The target is a bacterial 3-oxoadipate enol-lactonase.

Target sequence: MPSEAYDRGLALRKEVLGADYVERSFANADDFSRPMQELSTEYCWGNIWSREGLSRRDRSLLNIGMISALNRPHELKLHVKAALSNGLTREEIREAILQVAIYCGVPAGLDSTRIAREAFAEVDAAA

Starting nanobody, numbered sequentially along the chain: EVQLVESGGGLVQAGGSLGLSCSASGLTLSDYWNGWYRQAPGKQREFVARIYPAGNTYYADTVKGRFTISRDNAKNTVYLQMNSLKPEDTAVYYCSSLQIATPPYWGQGTLVTVSS

A model of the two together, with the target as the first chain:
């Protein structure tokens, strides 16, 4: 039986990333990948994203900074799109990446700029 | 089955106004990124406006200040209010709905003609 945190996390993950995306992630999961999907849903979304202490907007901004610094391009593209859904403007995302360039290195900022531009182009093309 | 149905297109004089609607069935629009795109004859489809689940909006530079996107969640409908229309706004207007990393749903389109 799923926990209360799991159920809360699943609902929140769908609100932030989109129900179709989350449902496909679980539909595509196998015995190897499902535990990571379940862990992310319960702990990341159910236990942390659900907390009142920072807004979803602020959590998205923080995530862009951390993911950019860790050089995780697939996760960065996903979270740039999620940040738009949570109310960040493209200009605010640019400013966050500039902050990363100064504190984490210009190459990290350049790569994150490219990835964010790819995310914007994808959503504008509706492809 | 998901359907997006646009309405409200027609002929309007330059400087005029026109309101477009997009009614959805088979999905809840407020869970999706909802957008308007347009395609003029011989040109590629271009982005016009988008409204996100949180209600924030984004516009192409060519329409900022003239067009307004909005959503009525109770009616499951997205709107595009077009003011100060120009002949270059003549196009087939398409409603779209998508989520992160998924293919969009498209309507069939509604023709807007702006006469000089």
């Amino acid at each position: 039986m799923p926990s209360e945190a799991y159920d809360r996390g699943l609902a929140l993950r769908k609100e932030v990333l989109g129900a179709d995306y989350v449902e496909r992630s679980f539909a595509n999961a196998d015995d190897f990948s499902r535990p990571m999907q379940e862990l992310s849903t319960e702990y990341c979304w159910g236990n942390i994203w659900s907390r009142e202490g920072l807004s979803r907007r602020d959590r998205s901004l923080l995530n862009i900074g951390m993911i950019s610094a860790l050089n995780r391009p697939h996760e960065l593209k996903l979270h740039v799109k999620a940040a738009l859904s949570n109310g960040l403007t493209r200009e605010e995302i640019r400013e966050a990446i500039l902050q990363v360039a100064i504190y984490c290195g210009v190459p990290a900022g350049l790569d994150s700029t490219r990835i964010a531009r790819e995310a914007f182009a994808e959503v504008d093309a509706a492809a | 089955e998901v359907q997006l149905v646009e309405s409200g297109g027609g002929l309007v004089q330059a400087g005029g106004s026109l309101g477009l609607s997009c009614s959805a069935s088979g999905l809840t629009l407020s869970d999706y990124w909802n957008g308007w795109y347009r395609q003029a004859p011989g040109k590629q489809r271009e982005f016009v406006a988008r409204i996100y689940p949180a209600g924030n909006t984004y516009y192409a530079d060519t329409v900022k200040g003239r067009f307004t996107i909005s959503r009525d969640n109770a009616k499951n409908t997205v709107y595009l209010q077009m003011n100060s229309l120009k002949p270059e706004d003549t196009a087939v207007y398409y409603c779209s709905s998508l989520q992160i990393a998924t293919p969009p749903y498209w309507g069939q389109g509604t023709l807007v003609t702006v006469s000089s």

Every structure and outcome here reflects how a prediction model sees the interface, and none is a lab measurement.

## Trial 1: D31I and Y58H

The binder takes two mutations, D31I in CDR1 and Y58H in CDR2, and predicted binding is improved over the starting design.

Position 31 has no consistent contact with the target as either aspartate or isoleucine. At position 58, tyrosine rests against target R90, and the smaller histidine keeps that contact while adding a hydrogen bond to it. Binder Y37 and N56 gain hydrogen bonds to the target backbone at A125 and L88, respectively, while binder Y32 and Q99 let go of target D20. The bond to R90 is a plausible source of the gain, but the two mutations cannot be judged separately. Both carry forward in the current lead.

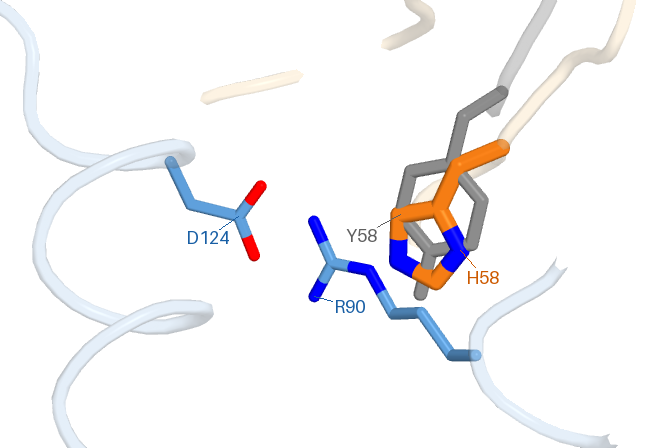
Y58H beside target R90 and D124, with the old side chain in gray, the new one in orange and target residues in blue. Only one of the repeated predictions is pictured each time, with dashes for its possible hydrogen bonds; the discussion ignores those that don't recur across predictions.

## Trial 2: I100W

With I100W in CDR3, the nanobody is predicted to bind far worse than the current lead.

Isoleucine nestles against L17, K81 and A82, all in target helices. Tryptophan keeps L17 and K81, reaches target L78 and hydrogen bonds to the L17 backbone. However, it loses A82, and binder R50 stops packing against target V123. The large indole may fit poorly in a space suited to a compact, branched side chain, at a cost that a new hydrogen bond cannot repay.

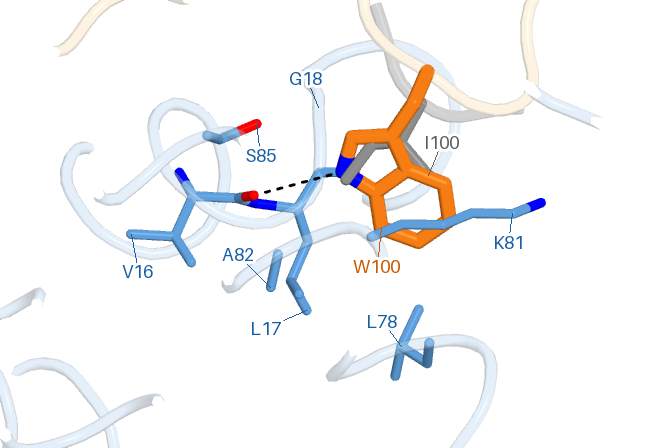
I100W among target residues including L17, L78, K81 and A82.

## Trial 3: L98R

L98R puts a positive charge into CDR3, and the design comes out ahead in the prediction.

The leucine has no regular partner on the target, and the arginine only grazes target E122 and V123. A positive charge near the glutamate could be favorable, but such light contact does not really explain the result. L98R joins the current lead.

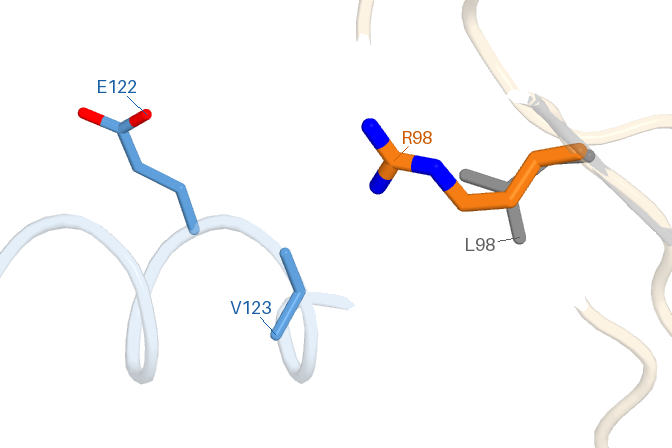
L98R with target E122 and V123.

## Trial 4: A101M

A101M lengthens a CDR3 side chain, and the result is expected to be a stronger binder.

Alanine touches only target Y21. Methionine keeps that contact and extends to target L17 and L78, while its backbone forms a hydrogen bond with the backbone of L17. Nearby, binder Q99 gains a bond to the backbone of target E15 and binder I100 picks up target V16, although binder T102 loses target D20. The flexible, nonpolar methionine probably fills a hydrophobic patch that alanine is too short to cover. The mutation is kept.

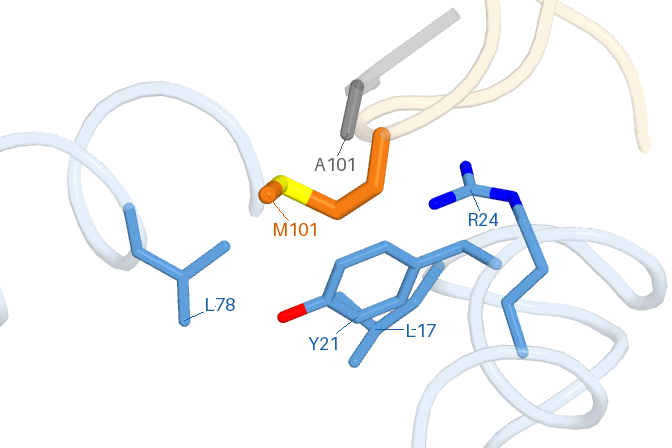
A101M with target L17, Y21, R24 and L78.

## Trial 5: I100F

Phenylalanine enters CDR3 through I100F, and predicted binding is sharply reduced.

In the current lead, I100 touches target V16, L17, K81 and A82. The ring trades V16 for target L78, and other contacts fall away. Binder Q99 loses its bonds to the target backbone at K14 and E15, and binder I31, which by now rests against E15, loses that contact. As with tryptophan, an aromatic group seems to be the wrong shape here and may unsettle the surrounding loop.

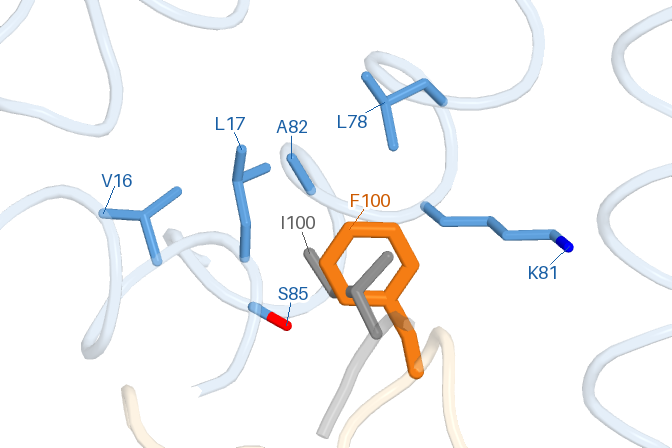
I100F with target V16, L17, L78, K81, A82 and S85.

## Trial 6: N56A

Trimming a CDR2 side chain with N56A makes the design less likely to bind, by the model.

The asparagine hydrogen bonds to the target backbone at L84 and L88 and lies against G87, where a helix gives way to a loop. Alanine holds none of these contacts. Helix ends often expose backbone groups that need hydrogen bond partners, and losing the amide that serves them is the likely cost. Binder R98 also ends up near target K81, a pairing of positive charges that may add to the penalty.

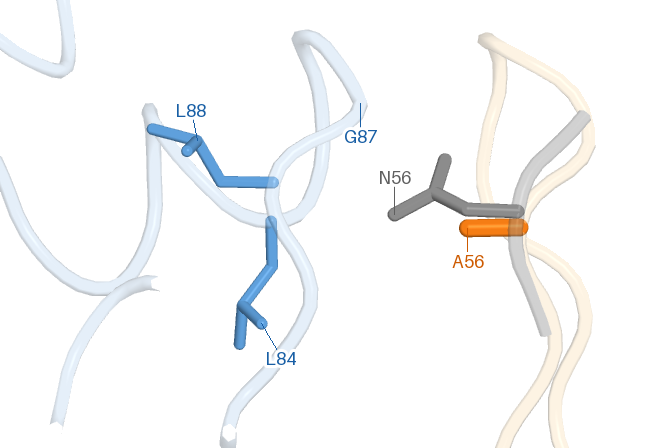
N56A beside target L84, G87 and L88.

## Trial 7: N56R

N56R places a long, charged side chain at the same CDR2 position, and the variant falls far behind in the prediction.

Arginine bonds to the backbone of target G87 and touches G87 and T89, but gives up the asparagine's bonds to target L84 and L88. It also sits near target R57, which may repel it. Farther away, binder I31 and Q99 lose their contacts with the target's K14 and E15 region. Together, these extra costs could explain why arginine fares worse than alanine.

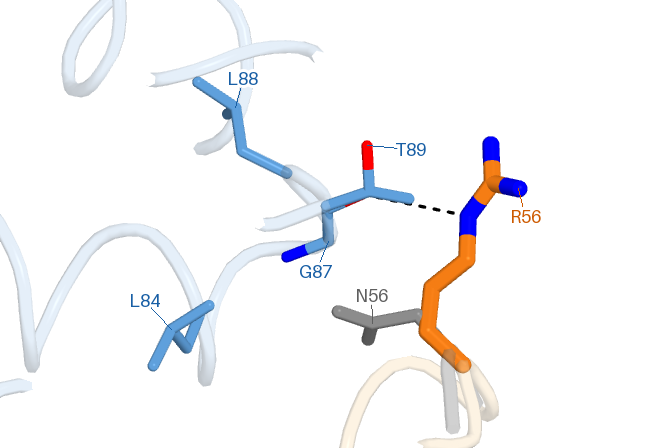
N56R beside target L84, G87, L88 and T89.

## Trial 8: Y52H and H58K

Two CDR2 mutations, Y52H and H58K, arrive together, and predicted binding is greatly reduced.

In the current lead, Y52 lies against target L84 and S85, and H58 hydrogen bonds to target R90. The model cannot place the variant reliably, so there are no new contacts to compare. Histidine offers less nonpolar surface than tyrosine, and lysine would bring a positive charge toward R90. Either or both could be responsible.

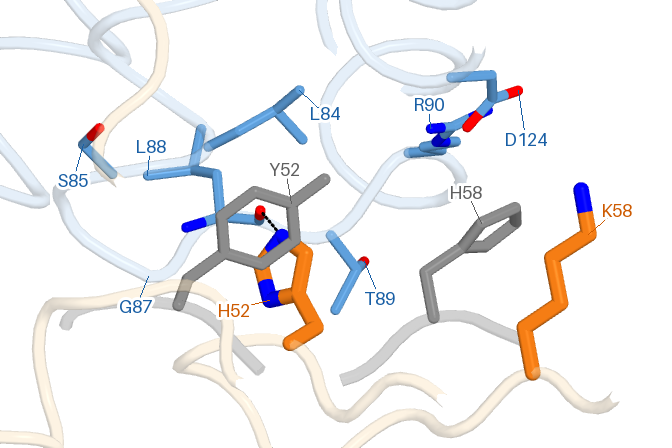
Y52H and H58K with target residues including L84, S85 and R90.

## Trial 9: R50A and P53I

Combining R50A with P53I, both in CDR2, gives what is expected to be a much weaker binder.

R50 forms a salt bridge with target D124, and it both touches target V123 and bonds to its backbone. Alanine loses all of this. At position 53, proline sits against target S85, whereas isoleucine only brushes S85 and E15. Binder Y52 gains a bond to target R90 but slips off S85, and binder A54 loses target N86. The missing arginine is an obvious suspect, though replacing a rigid proline could also reshape the loop.

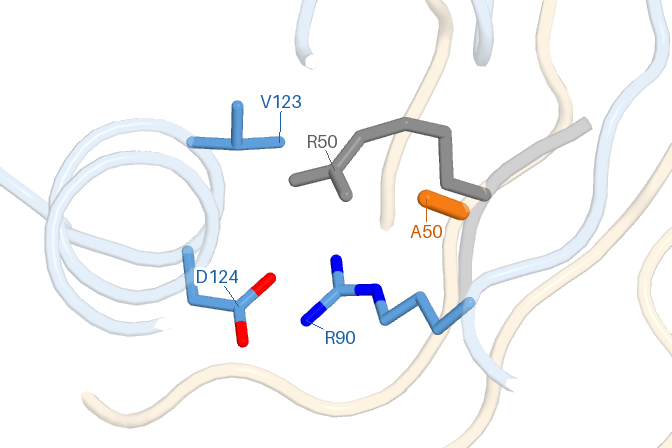
R50A with target R90, V123 and D124.

## Trial 10: Y52F and H58M

Y52F and H58M make CDR2 less polar, and the design is predicted to bind much worse.

Phenylalanine retains the tyrosine's contacts with target L84 and S85. Methionine still touches target R90, but without the histidine's hydrogen bond. Elsewhere, binder I31, F47 and R50 lose packing against target E15, D124 and V123, respectively, while gains include a bond from binder R98 to the backbone of target E122. The lost bond to R90 may matter, but the starting design lacks it too, and the missing tyrosine hydroxyl cannot be ruled out.

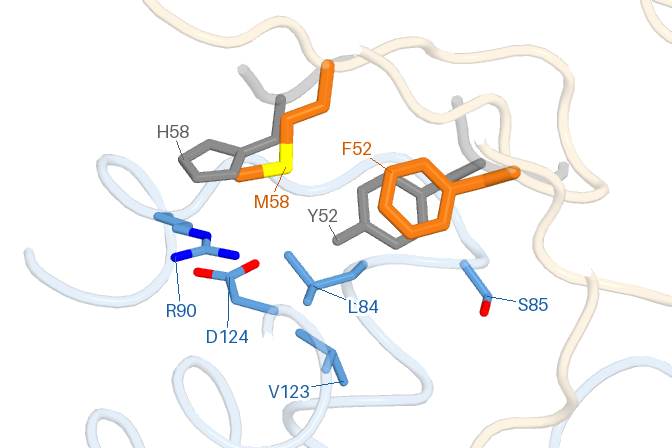
Y52F and H58M with target L84, S85, R90, V123 and D124.

## Trial 11: N56F

N56F swaps the CDR2 amide for an aromatic ring, and the model finds binding far less likely.

Phenylalanine lies against target N86 and G87, but its side chain cannot replace the hydrogen bonds to the target backbone at L84 and L88. Binder P53 and A54 also come away from target S85 and N86, suggesting that the ring disturbs how CDR2 sits. New bonds from binder R98 and Q99 to the target backbone do not appear to compensate.

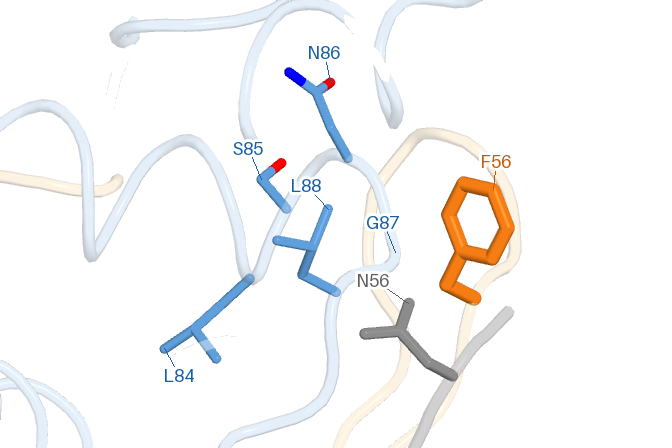
N56F alongside the target stretch from L84 to L88.

## Trial 12: Y52D

With Y52D as the only mutation, in CDR2, predicted binding drops steeply.

The tyrosine covers target L84 and S85, while the aspartate variant has no dependable modelled position on the target. A short, charged side chain is probably a poor substitute for a broad ring next to a leucine. This trial shows that a change at position 52 alone can undo the predicted interface.

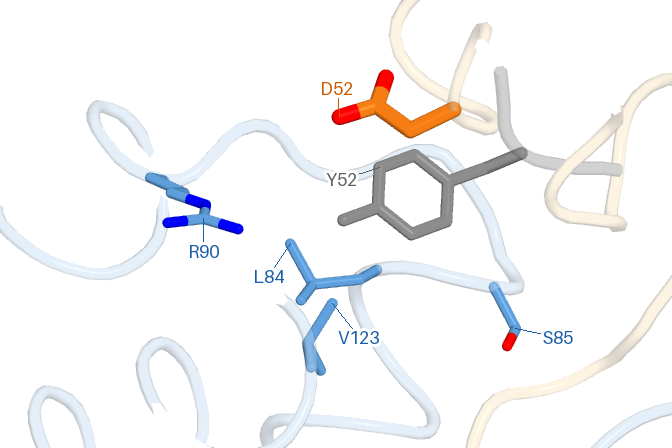
Y52D with target L84, S85, R90 and V123.

## Trial 13: R50K

R50K exchanges one positive CDR2 residue for another, and the variant comes out far behind in the prediction.

Lysine preserves both the packing against target V123 and the bond to its backbone, but the salt bridge to target D124 disappears. The close approach to the positively charged target R90 also goes, evidently without making up the loss. Charge alone seems insufficient here: arginine's longer reach and flat guanidinium group may be what lets it engage V123 and D124 at once.

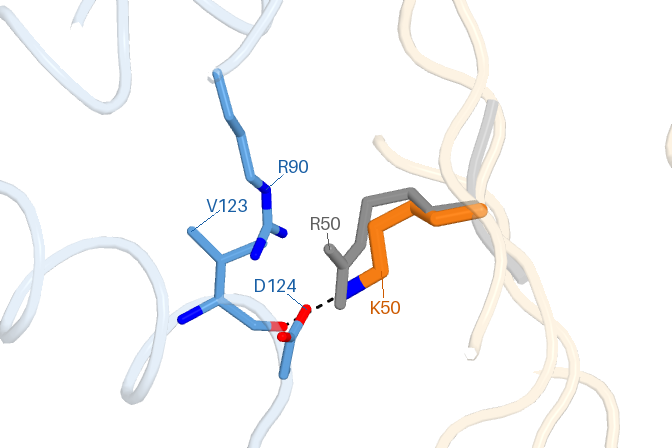
R50K with target R90, V123 and D124.

## Trial 14: Y52G and I100V

Y52G in CDR2 and I100V in CDR3 both shrink a residue, and the nanobody is expected to be a far weaker binder.

Glycine removes the ring that meets target L84 and S85. Valine takes one carbon from the side chain that meets target V16, L17, K81 and A82. No trustworthy arrangement of the complex emerges. Losing the ring is the more drastic change, but whether valine alone would be tolerated remains open.

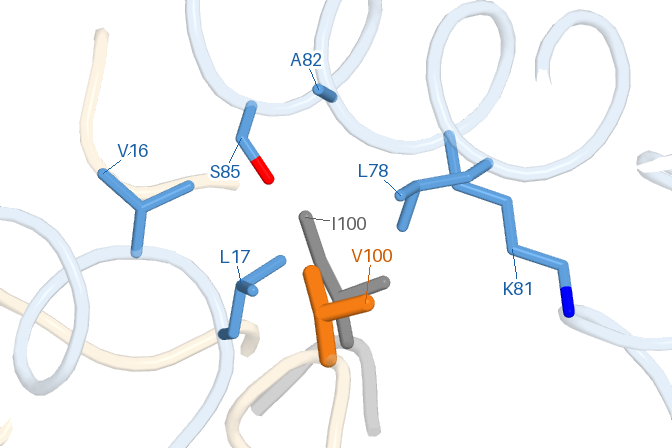
I100V, with the variant laid onto the earlier design's pose, near target V16, L17, K81 and A82.

## Trial 15: Y52N and P104L

Pairing Y52N in CDR2 with P104L in CDR3 leaves the design much less likely to bind, by the model.

Again, the predicted complex is too uncertain to read contacts from. Asparagine lacks the aromatic surface that tyrosine presents to target L84 and S85, which fits the other losses at position 52. P104 only skims target A126 in the current lead, but it may help hold CDR3 in shape, so its replacement could contribute.

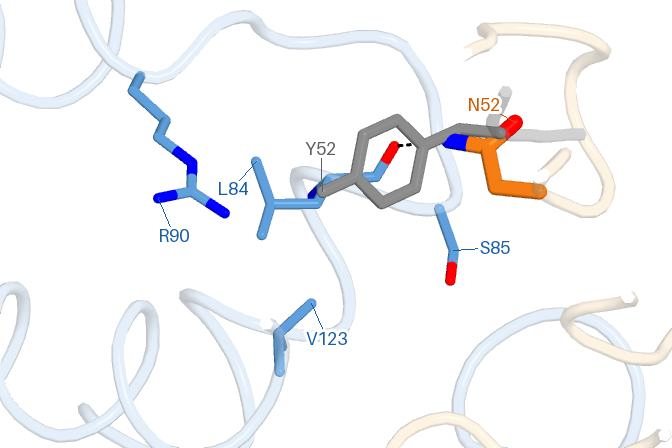
Y52N with target L84, S85, R90 and V123.

## Trial 16: Q99V

Q99V makes a polar CDR3 position hydrophobic, and predicted binding is reduced.

Glutamine hydrogen bonds to the target backbone at K14, E15 and A19 and rests against G18, at a turn between helices. Valine keeps G18 and adds target L17, but makes none of those bonds. Binder A54 also loses target N86. As at binder position 56, an amide seems to suit exposed backbone better than a nonpolar group does, and Q99 stays.

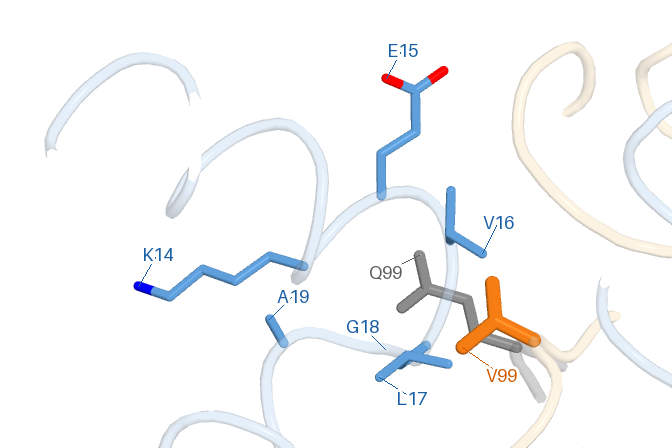
Q99V alongside the target stretch from K14 to A19.

## What the predictions favor

The best design is the one from trial 4, carrying D31I, Y58H, L98R and A101M. It is predicted to bind far better than the starting nanobody, and its interface is modelled with confidence.

Final sequence: EVQLVESGGGLVQAGGSLGLSCSASGLTLSIYWNGWYRQAPGKQREFVARIYPAGNTHYADTVKGRFTISRDNAKNTVYLQMNSLKPEDTAVYYCSSRQIMTPPYWGQGTLVTVSS

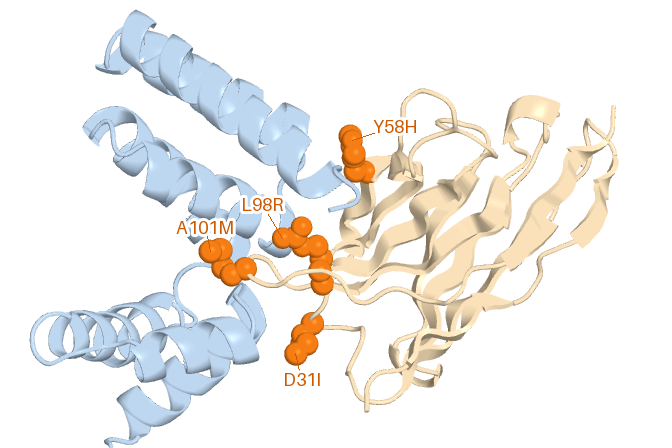
The whole final complex, with the target in pale blue, the binder in pale orange and the side chains changed from the start as orange spheres.

In CDR3, the predictions favor aliphatic side chains against the target's hydrophobic surface. Binder I100 fits against target V16, L17, K81 and A82, while the longer M101 reaches target L17, Y21 and L78. Where the target offers backbone, they favor amides: binder Q99 at the turn around target G18, and binder N56 near target L84 and L88.

In CDR2, they also favor arginine at 50 for target V123 and D124, and tyrosine at 52 over target L84 and S85. Binder H58 supplies a hydrogen bond to target R90, though its benefit is never separated from that of binder I31. Binder R98 helps for reasons the contacts leave unclear. Binder W33 sits against target K81, S85 and V123, and framework residues Y37, R45, F47 and W106 meet the target's C-terminal end, but no trial tests these positions.

The predictions disfavor aromatic rings at binder position 100, loss of the amides at 56 and 99, and replacement of R50 or Y52. Even lysine at 50 is predicted to bind far worse, so a similar side chain is no guarantee of a similar fit.